User: The target is a polymerase beta nucleotidyltransferase domain-containing protein from Gammaproteobacteria.

Target sequence: MKPQFGLSPQQYAELLSTLKQFPAIESAIIFGSRAKGTMHERSDIDLAVTGKALDRHMLAELMLAFDESDLPFQVDIQLLSDIQNPALLEHISRIGQVIYP

Starting minibinder: MSRRFRREYRAMRRLTREVAREERRLRKRGISEEEREVIEILLDMGDEYDRAWQNNDLEGARESVRNKFRYLRERPLIRPLRRFVKREGLPLF

Co-folded model of the target and the binder:
Amino acid sequence: MKPQFGLSPQQYAELLSTLKQFPAIESAIIFGSRAKGTMHERSDIDLAVTGKALDRHMLAELMLAFDESDLPFQVDIQLLSDIQNPALLEHISRIGQVIYP
Amino acid sequence: MSRRFRREYRAMRRLTREVAREERRLRKRGISEEEREVIEILLDMGDEYDRAWQNNDLEGARESVRNKFRYLRERPLIRPLRRFVKREGLPLF
Repeated sequence: MKPQFGLSPQQYAELLSTLKQFPAIESAIIFGSRAKGTMHERSDIDLAVTGKALDRHMLAELMLAFDESDLPFQVDIQLLSDIQNPALLEHISRIGQVIYP
Repeated sequence: MSRRFRREYRAMRRLTREVAREERRLRKRGISEEEREVIEILLDMGDEYDRAWQNNDLEGARESVRNKFRYLRERPLIRPLRRFVKREGLPLF
């Protein structure tokens, strides 16, 4: 299986399995350098998540879950509905790729 | 996008993870109303820094967070806040 977003198949699977632990997540969008293909080996994973039932307690738990995972990268998570910056929203719309569900 | 703001943003993200860890621990024994209030304020601070990072709007978020830390210093602090302050040596307080 080919690496996606600079991630090994095992790393990609762990990314998805961690998201799956949180039923309130309706979708996850990878953006930033890994979505553009300009990542370095140690680049962060930038995610925008959606879900009507998501709250900040769940987002904090998700951040913790990634910290406790085997992924060797920081995973920066944002709630898409909380993003107000037009340039960031345009970037996510143009470059972002839905990876979950 | 300064190095200092990036460092503060990452420190606030670490604080948010520590809050989640402590909330998990506190839920096992029952969480007090004062502890719940502290947790909500800590999560608010994280949210403000996330928005400031997204919007490149440093000063408003830093002022609000500084005021919340000032308030929290007068309250019993939960364990992750104490460990975070000690570990990071941050002058946010």

Where do they meet?

Model: The binder's first two helices lie against a target helix bearing Arg56, His57, Ala60, Met63, Leu64 and Asp67, and reach the neighboring strand and loops. Every structure and effect described here is computed rather than measured.

User: Which way is A20F/Q54V predicted to shift affinity?

Model: Sharply downward. Binder Ala20 sits against target Ala60, Glu61 and Leu64, while binder Gln54 hydrogen-bonds to target Gln78 and Asn85. Phenylalanine may crowd the first spot, and valine cannot make a side-chain hydrogen bond at the second. No reliable complex emerges, and either replacement could be responsible.

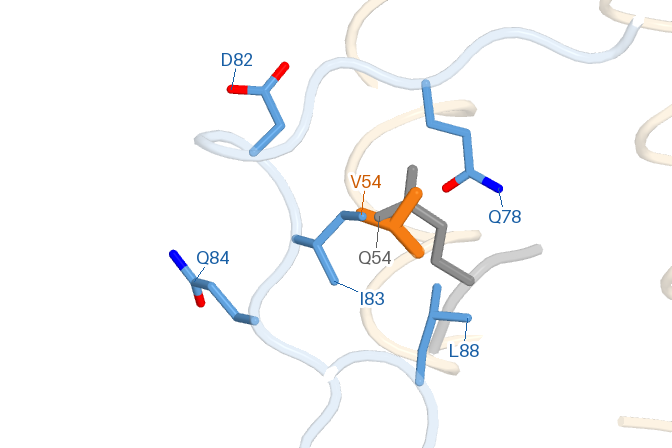
Q54V near target Gln78, Ile83 and Leu88, with the old side chain gray, the new one orange and target residues blue. Dashes in these pictures mark polar contacts in a single prediction; the description keeps to bonds found in a majority of the models.

User: Is I39Y a good or bad idea for predicted binding?

Model: A bad one; predicted binding falls steeply. Ile39, on the binder's second helix, only grazes target His57, yet the tyrosine candidate has no dependable placement. So faint a contact does not explain the result.

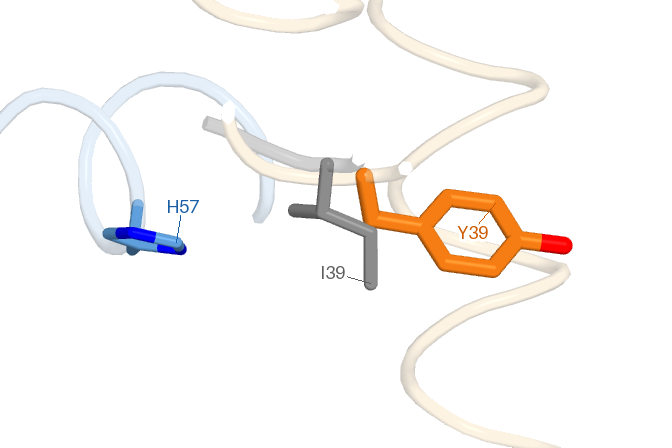
I39Y beside target His57.

User: Predict the consequence of A20M/E23Y for target engagement.

Model: Probably much weaker engagement, with no trustworthy binding arrangement. Methionine, like phenylalanine, may be too large for Ala20's place against the target helix. Tyrosine also removes the binder carboxylate that hydrogen-bonds to target His57. The two effects cannot be separated.

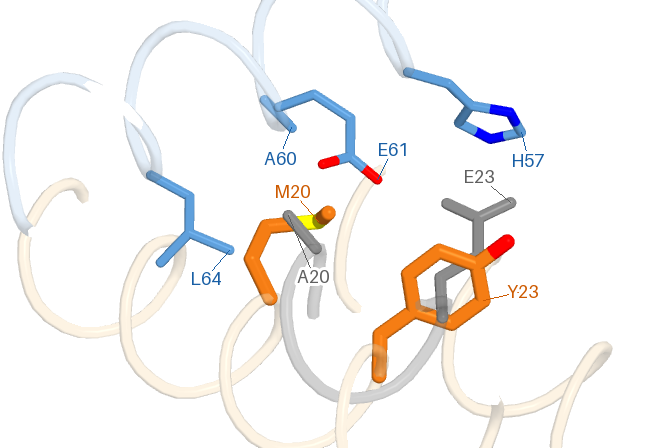
A20M/E23Y with target His57, Ala60, Glu61 and Leu64.

User: Would L43W be a gain or a loss?

Model: A large predicted loss. Binder Leu43 rests against target Arg56 and His57. With tryptophan the docking becomes uncertain, perhaps because its rigid double ring fits poorly there.

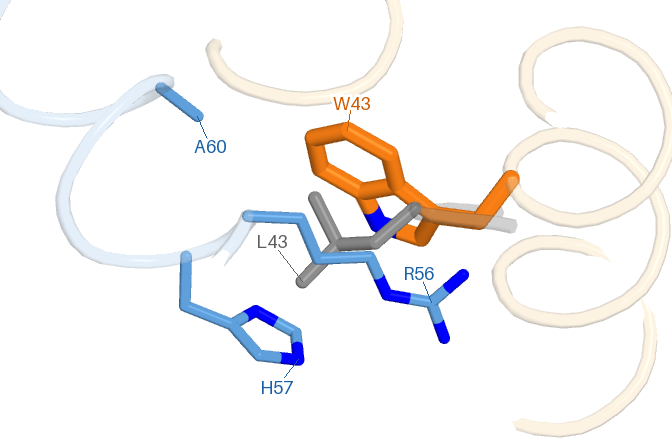
L43W next to target Arg56, His57 and Ala60.

User: Does L43D make the binder stickier?

Model: No, far less sticky in the prediction, and again without a credible complex. Aspartate might seem a natural partner for target Arg56, but it gives up leucine's nonpolar surface and adds charge near binder Glu40, Asp44 and Asp47. This position seems to need nonpolar contact of suitable shape.

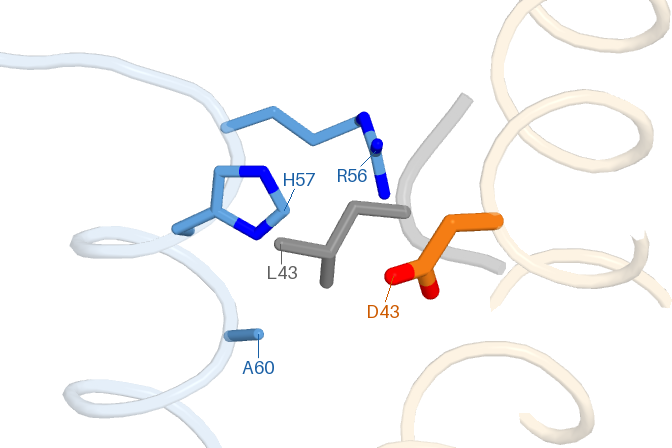
L43D alongside target Arg56, His57 and Ala60.

User: In which direction does T16I/E59R move affinity?

Model: Upward; affinity is predicted to rise. Binder Ile16 touches target Ala60 and Met63 as threonine does, and its more hydrophobic side chain plausibly suits them better. Position 59, on the binder's third helix, has no lasting target contact either way. Binder Glu40 gains a backbone hydrogen bond with target Arg56, while binder Ala20 loses touch with target Glu61. Neither replacement can take sole credit, and both enter the parent sequence.

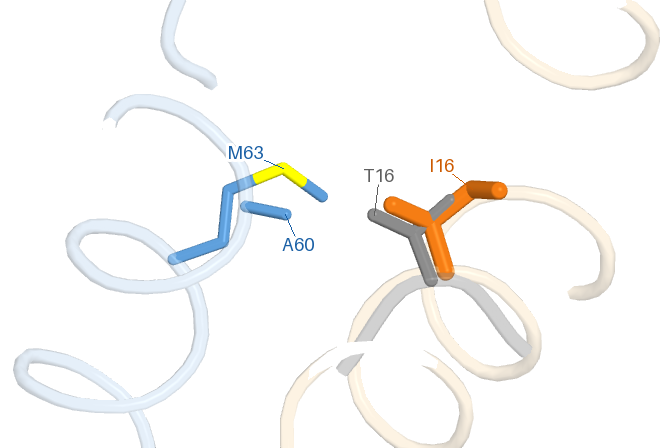
T16I against target Ala60 and Met63.

User: Good idea or bad idea: L43Y/N55R?

Model: Bad idea; predicted binding drops relative to the updated parent. Binder Tyr43 keeps target Arg56 and His57 and reaches Ala60, so a single ring can be accommodated. However, binder Ile16 loses that same Ala60, Arg55 gives up asparagine's hydrogen bond to target Asn85, and binder Gln54 loses its bond to target Gln78. Either replacement may account for the decline.

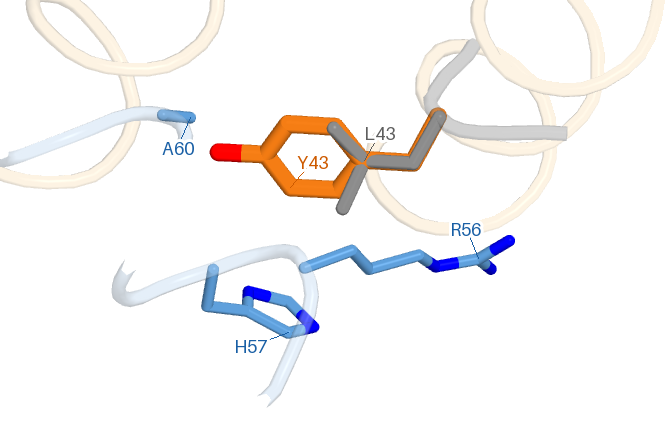
L43Y with target Arg56, His57 and Ala60.

User: What would R10E/E40L do to engagement?

Model: It is predicted to weaken greatly, leaving no convincing pose. Binder Arg10 forms a salt bridge with target Asp44, which glutamate would tend to repel. Binder Glu40 pairs with target Arg56 and hydrogen-bonds to His57, and leucine's side chain can do neither. Both changes could contribute.

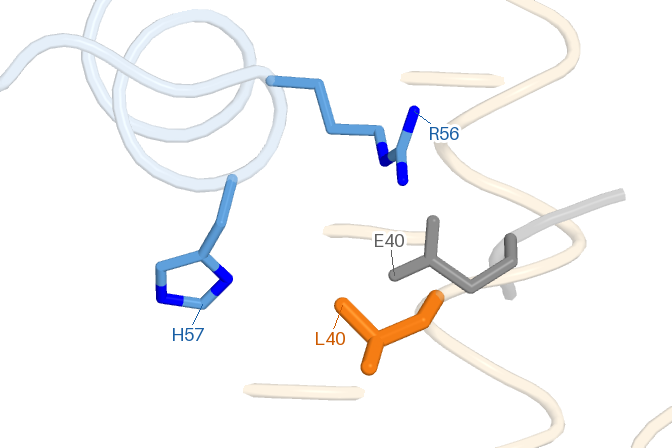
E40L facing target Arg56 and His57.

User: Is R17Y a gain or a loss?

Model: A predicted loss. Binder Arg17 lies along target Met63 and Leu64 and forms a salt bridge with Asp67. Tyrosine still touches Met63 and Asp67 but loses Leu64 and the charge pairing. Arginine's long stem and positive tip appear to suit this mixed surface.

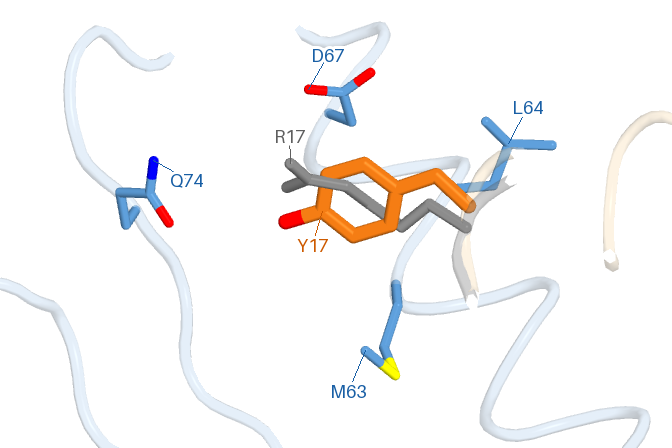
R17Y among target Met63, Leu64, Asp67 and Gln74.

User: Is the binder stickier with E40I?

Model: No, it is predicted to be much less sticky. Isoleucine merely brushes target Arg56 and His57, losing glutamate's salt bridge and hydrogen bonds. This candidate isolates binder position 40 and, consistent with the leucine result, suggests that a hydrophobic group cannot stand in for the acid.

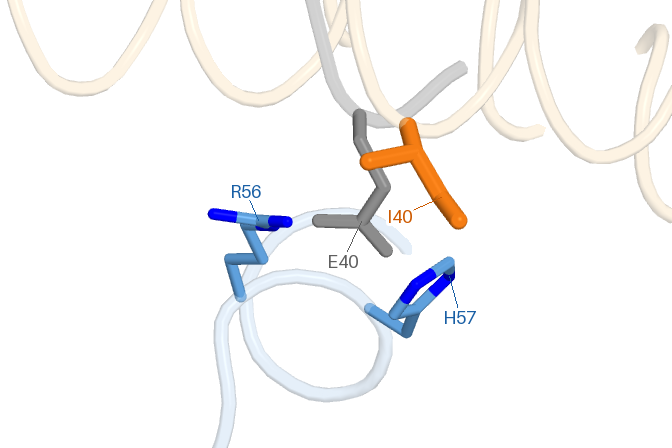
E40I near target Arg56 and His57.

User: Predict the direction of the affinity change for R24N.

Model: Downward; affinity likely drops. Binder Arg24 bridges to target Glu61 and Glu68 while leaning on Leu64. Asparagine keeps only a hydrogen bond to Glu61, and is probably too short, as well as uncharged, to serve this acidic patch.

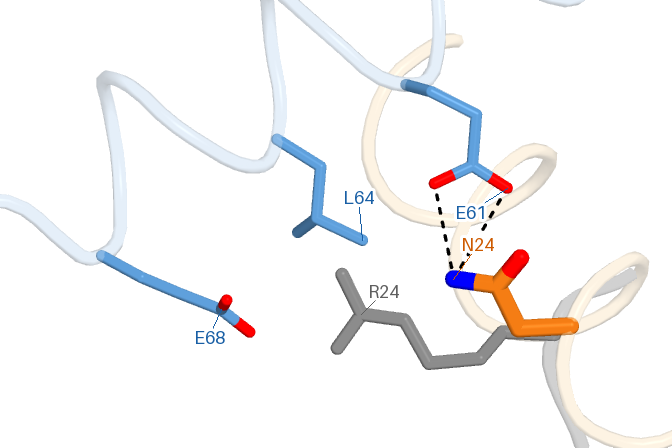
R24N with target Glu61, Leu64 and Glu68.

User: Is E23A a good or bad idea?

Model: A bad one, with a large predicted drop in binding. Binder Glu23 both touches and hydrogen-bonds to target His57, whereas alanine makes no persistent contact. The parent's salt bridge from binder Arg13 to target Asp76 also disappears, so Glu23 may help hold the whole first helix in position.

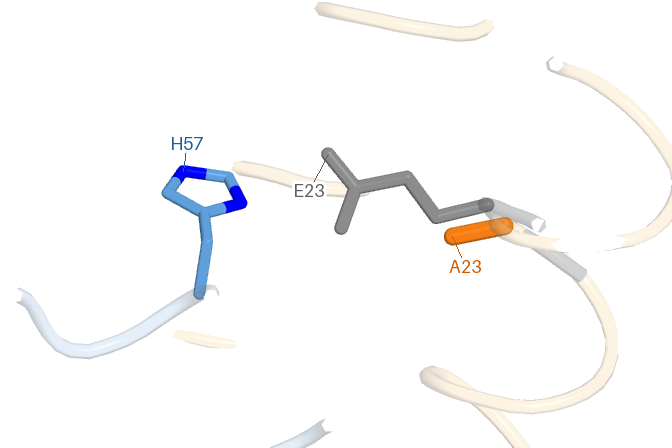
E23A opposite target His57.

User: How would R10S/I39Q affect engagement?

Model: Weaker engagement is predicted. Serine gives up binder Arg10's salt bridge to target Asp44, and glutamine loses binder Ile39's faint touch on target His57. The salt bridge is the more obvious cost, but the tyrosine result cautions against assuming position 39 is harmless.

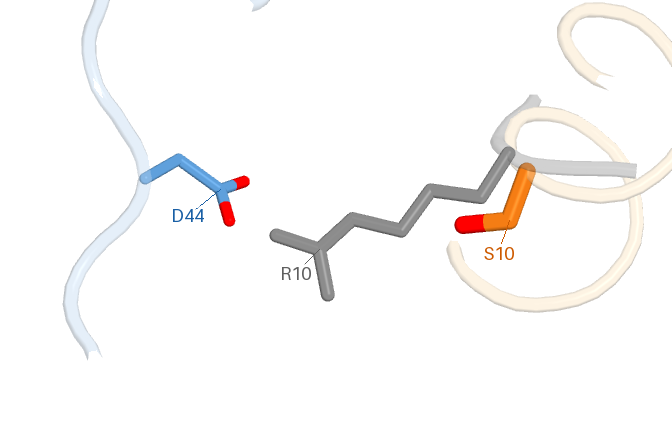
R10S near target Asp44.

User: Would R13K/R24Y come out as a gain or a loss?

Model: A loss, as modelled. Binder Lys13 retains target Met63 but lacks arginine's salt bridge to Asp76, despite having the same charge. Binder Tyr24 no longer holds target Glu61, Leu64 or Glu68. A new salt bridge from binder Arg6 to target Asp44 apparently does not compensate, and the blame cannot be divided between the replacements.

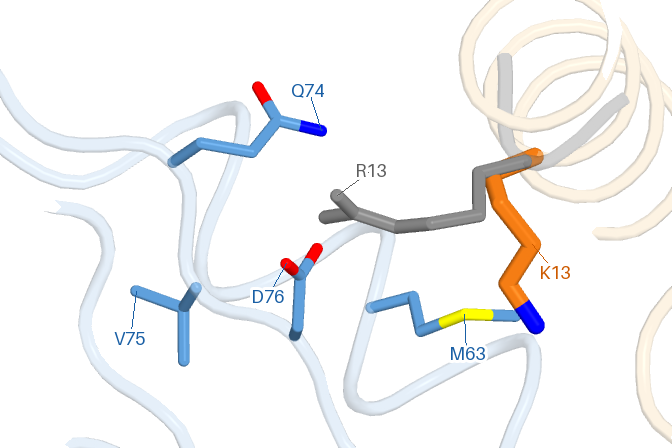
R13K with target Met63, Gln74, Val75 and Asp76.

User: Does R21N make it stickier?

Model: No, predicted stickiness falls sharply. Binder Arg21 covers target Leu64 and pairs with Asp67, while asparagine only skims Leu64. Binder Arg13 also loses its bridge to target Asp76. As at position 24, both length and positive charge seem to matter.

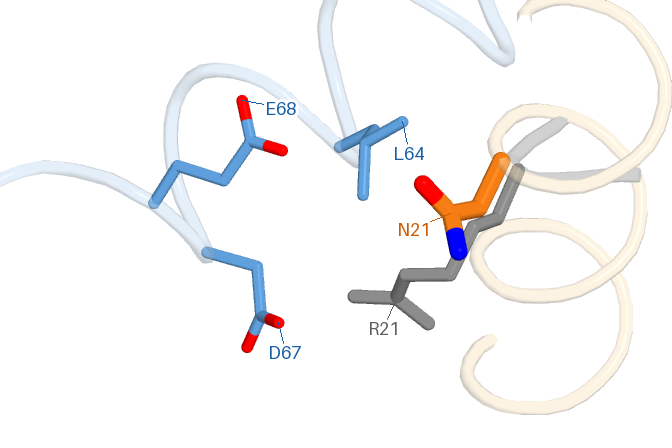
R21N beside target Leu64, Asp67 and Glu68.

User: Which way does D50R shift affinity?

Model: Upward, according to the prediction. Asp50, on the binder's second helix, has no stable target contact, but the longer arginine reaches target Gln78. Binder Tyr9 also settles against target Asp76 and hydrogen-bonds to Asp76 and Gln78. The benefit may come from this fuller coverage of the target strand. D50R joins the parent sequence.

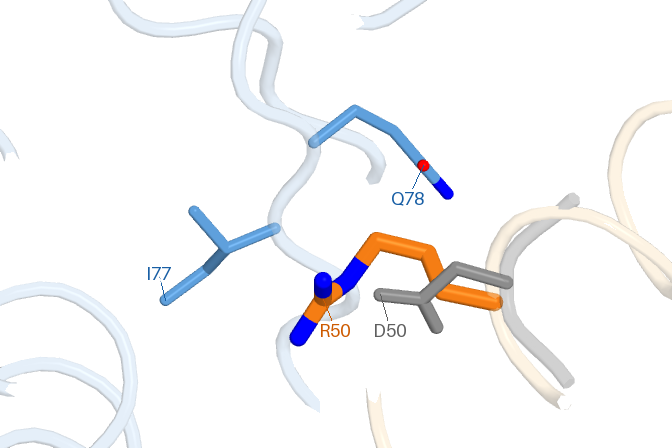
D50R near target Ile77 and Gln78.

User: For binding, is I31L a good idea or a bad one?

Model: Neither, really; predicted binding holds steady. Position 31 lies in a binder loop, where neither side chain engages the target consistently. Binder Tyr9 loses its hydrogen bond to target Gln78 without evident cost. The parent keeps isoleucine.

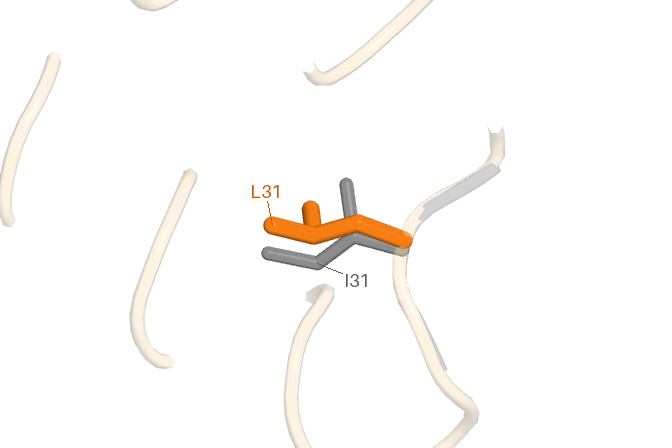
I31L, with no target residue close enough to be drawn.

User: Predict what D47S means for engagement.

Model: Probably about the same engagement. Serine gives up binder Asp47's salt bridge and scarcely reaches target Arg56, and binder Glu40 loses its backbone hydrogen bond to that residue. Binder Glu40 and Asp44 still pair with Arg56, which may make Asp47 dispensable. The parent keeps aspartate.

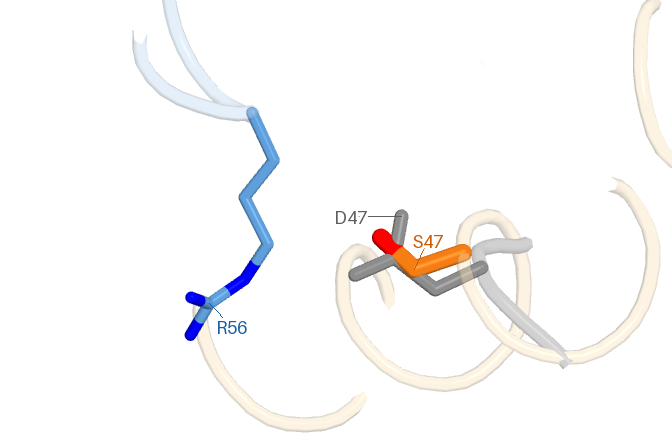
D47S next to target Arg56.

User: Which design comes out best overall?

Model: The one carrying T16I/D50R/E59R. It has a confidently modelled interface and is predicted to bind far better than the starting design.

Final sequence: MSRRFRREYRAMRRLIREVAREERRLRKRGISEEEREVIEILLDMGDEYRRAWQNNDLRGARESVRNKFRYLRERPLIRPLRRFVKREGLPLF

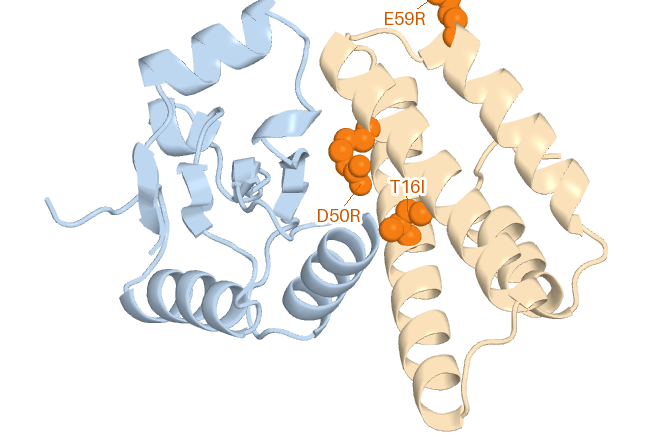
The final complex, with the target pale blue, the binder pale orange and side chains that differ from the start as orange spheres.

User: What does this target want from a binder?

Model: The predictions favor a first helix with long, positive side chains facing the target's acids: Arg17 and Arg21 for target Asp67, and Arg24 for target Glu61 and Glu68, all also covering target Leu64. Paired replacements tentatively support keeping binder Arg10 and Arg13 for target Asp44 and Asp76. Similarly tentative is the preference for hydrophobic Ile16 and small Ala20 beside target Ala60.

Around target Arg56 and His57, they favor acids at binder positions 23 and 40 and leucine at 43, while Asp47 appears optional. At target Gln78, they favor binder Arg50, with Tyr9 and Gln54 supplying hydrogen bonds and Asn55 reaching target Asn85.

They argue against shortening or neutralizing the first helix's interface arginines, making positions 23 or 40 nonpolar, putting tryptophan or aspartate at 43, and placing tyrosine at 39.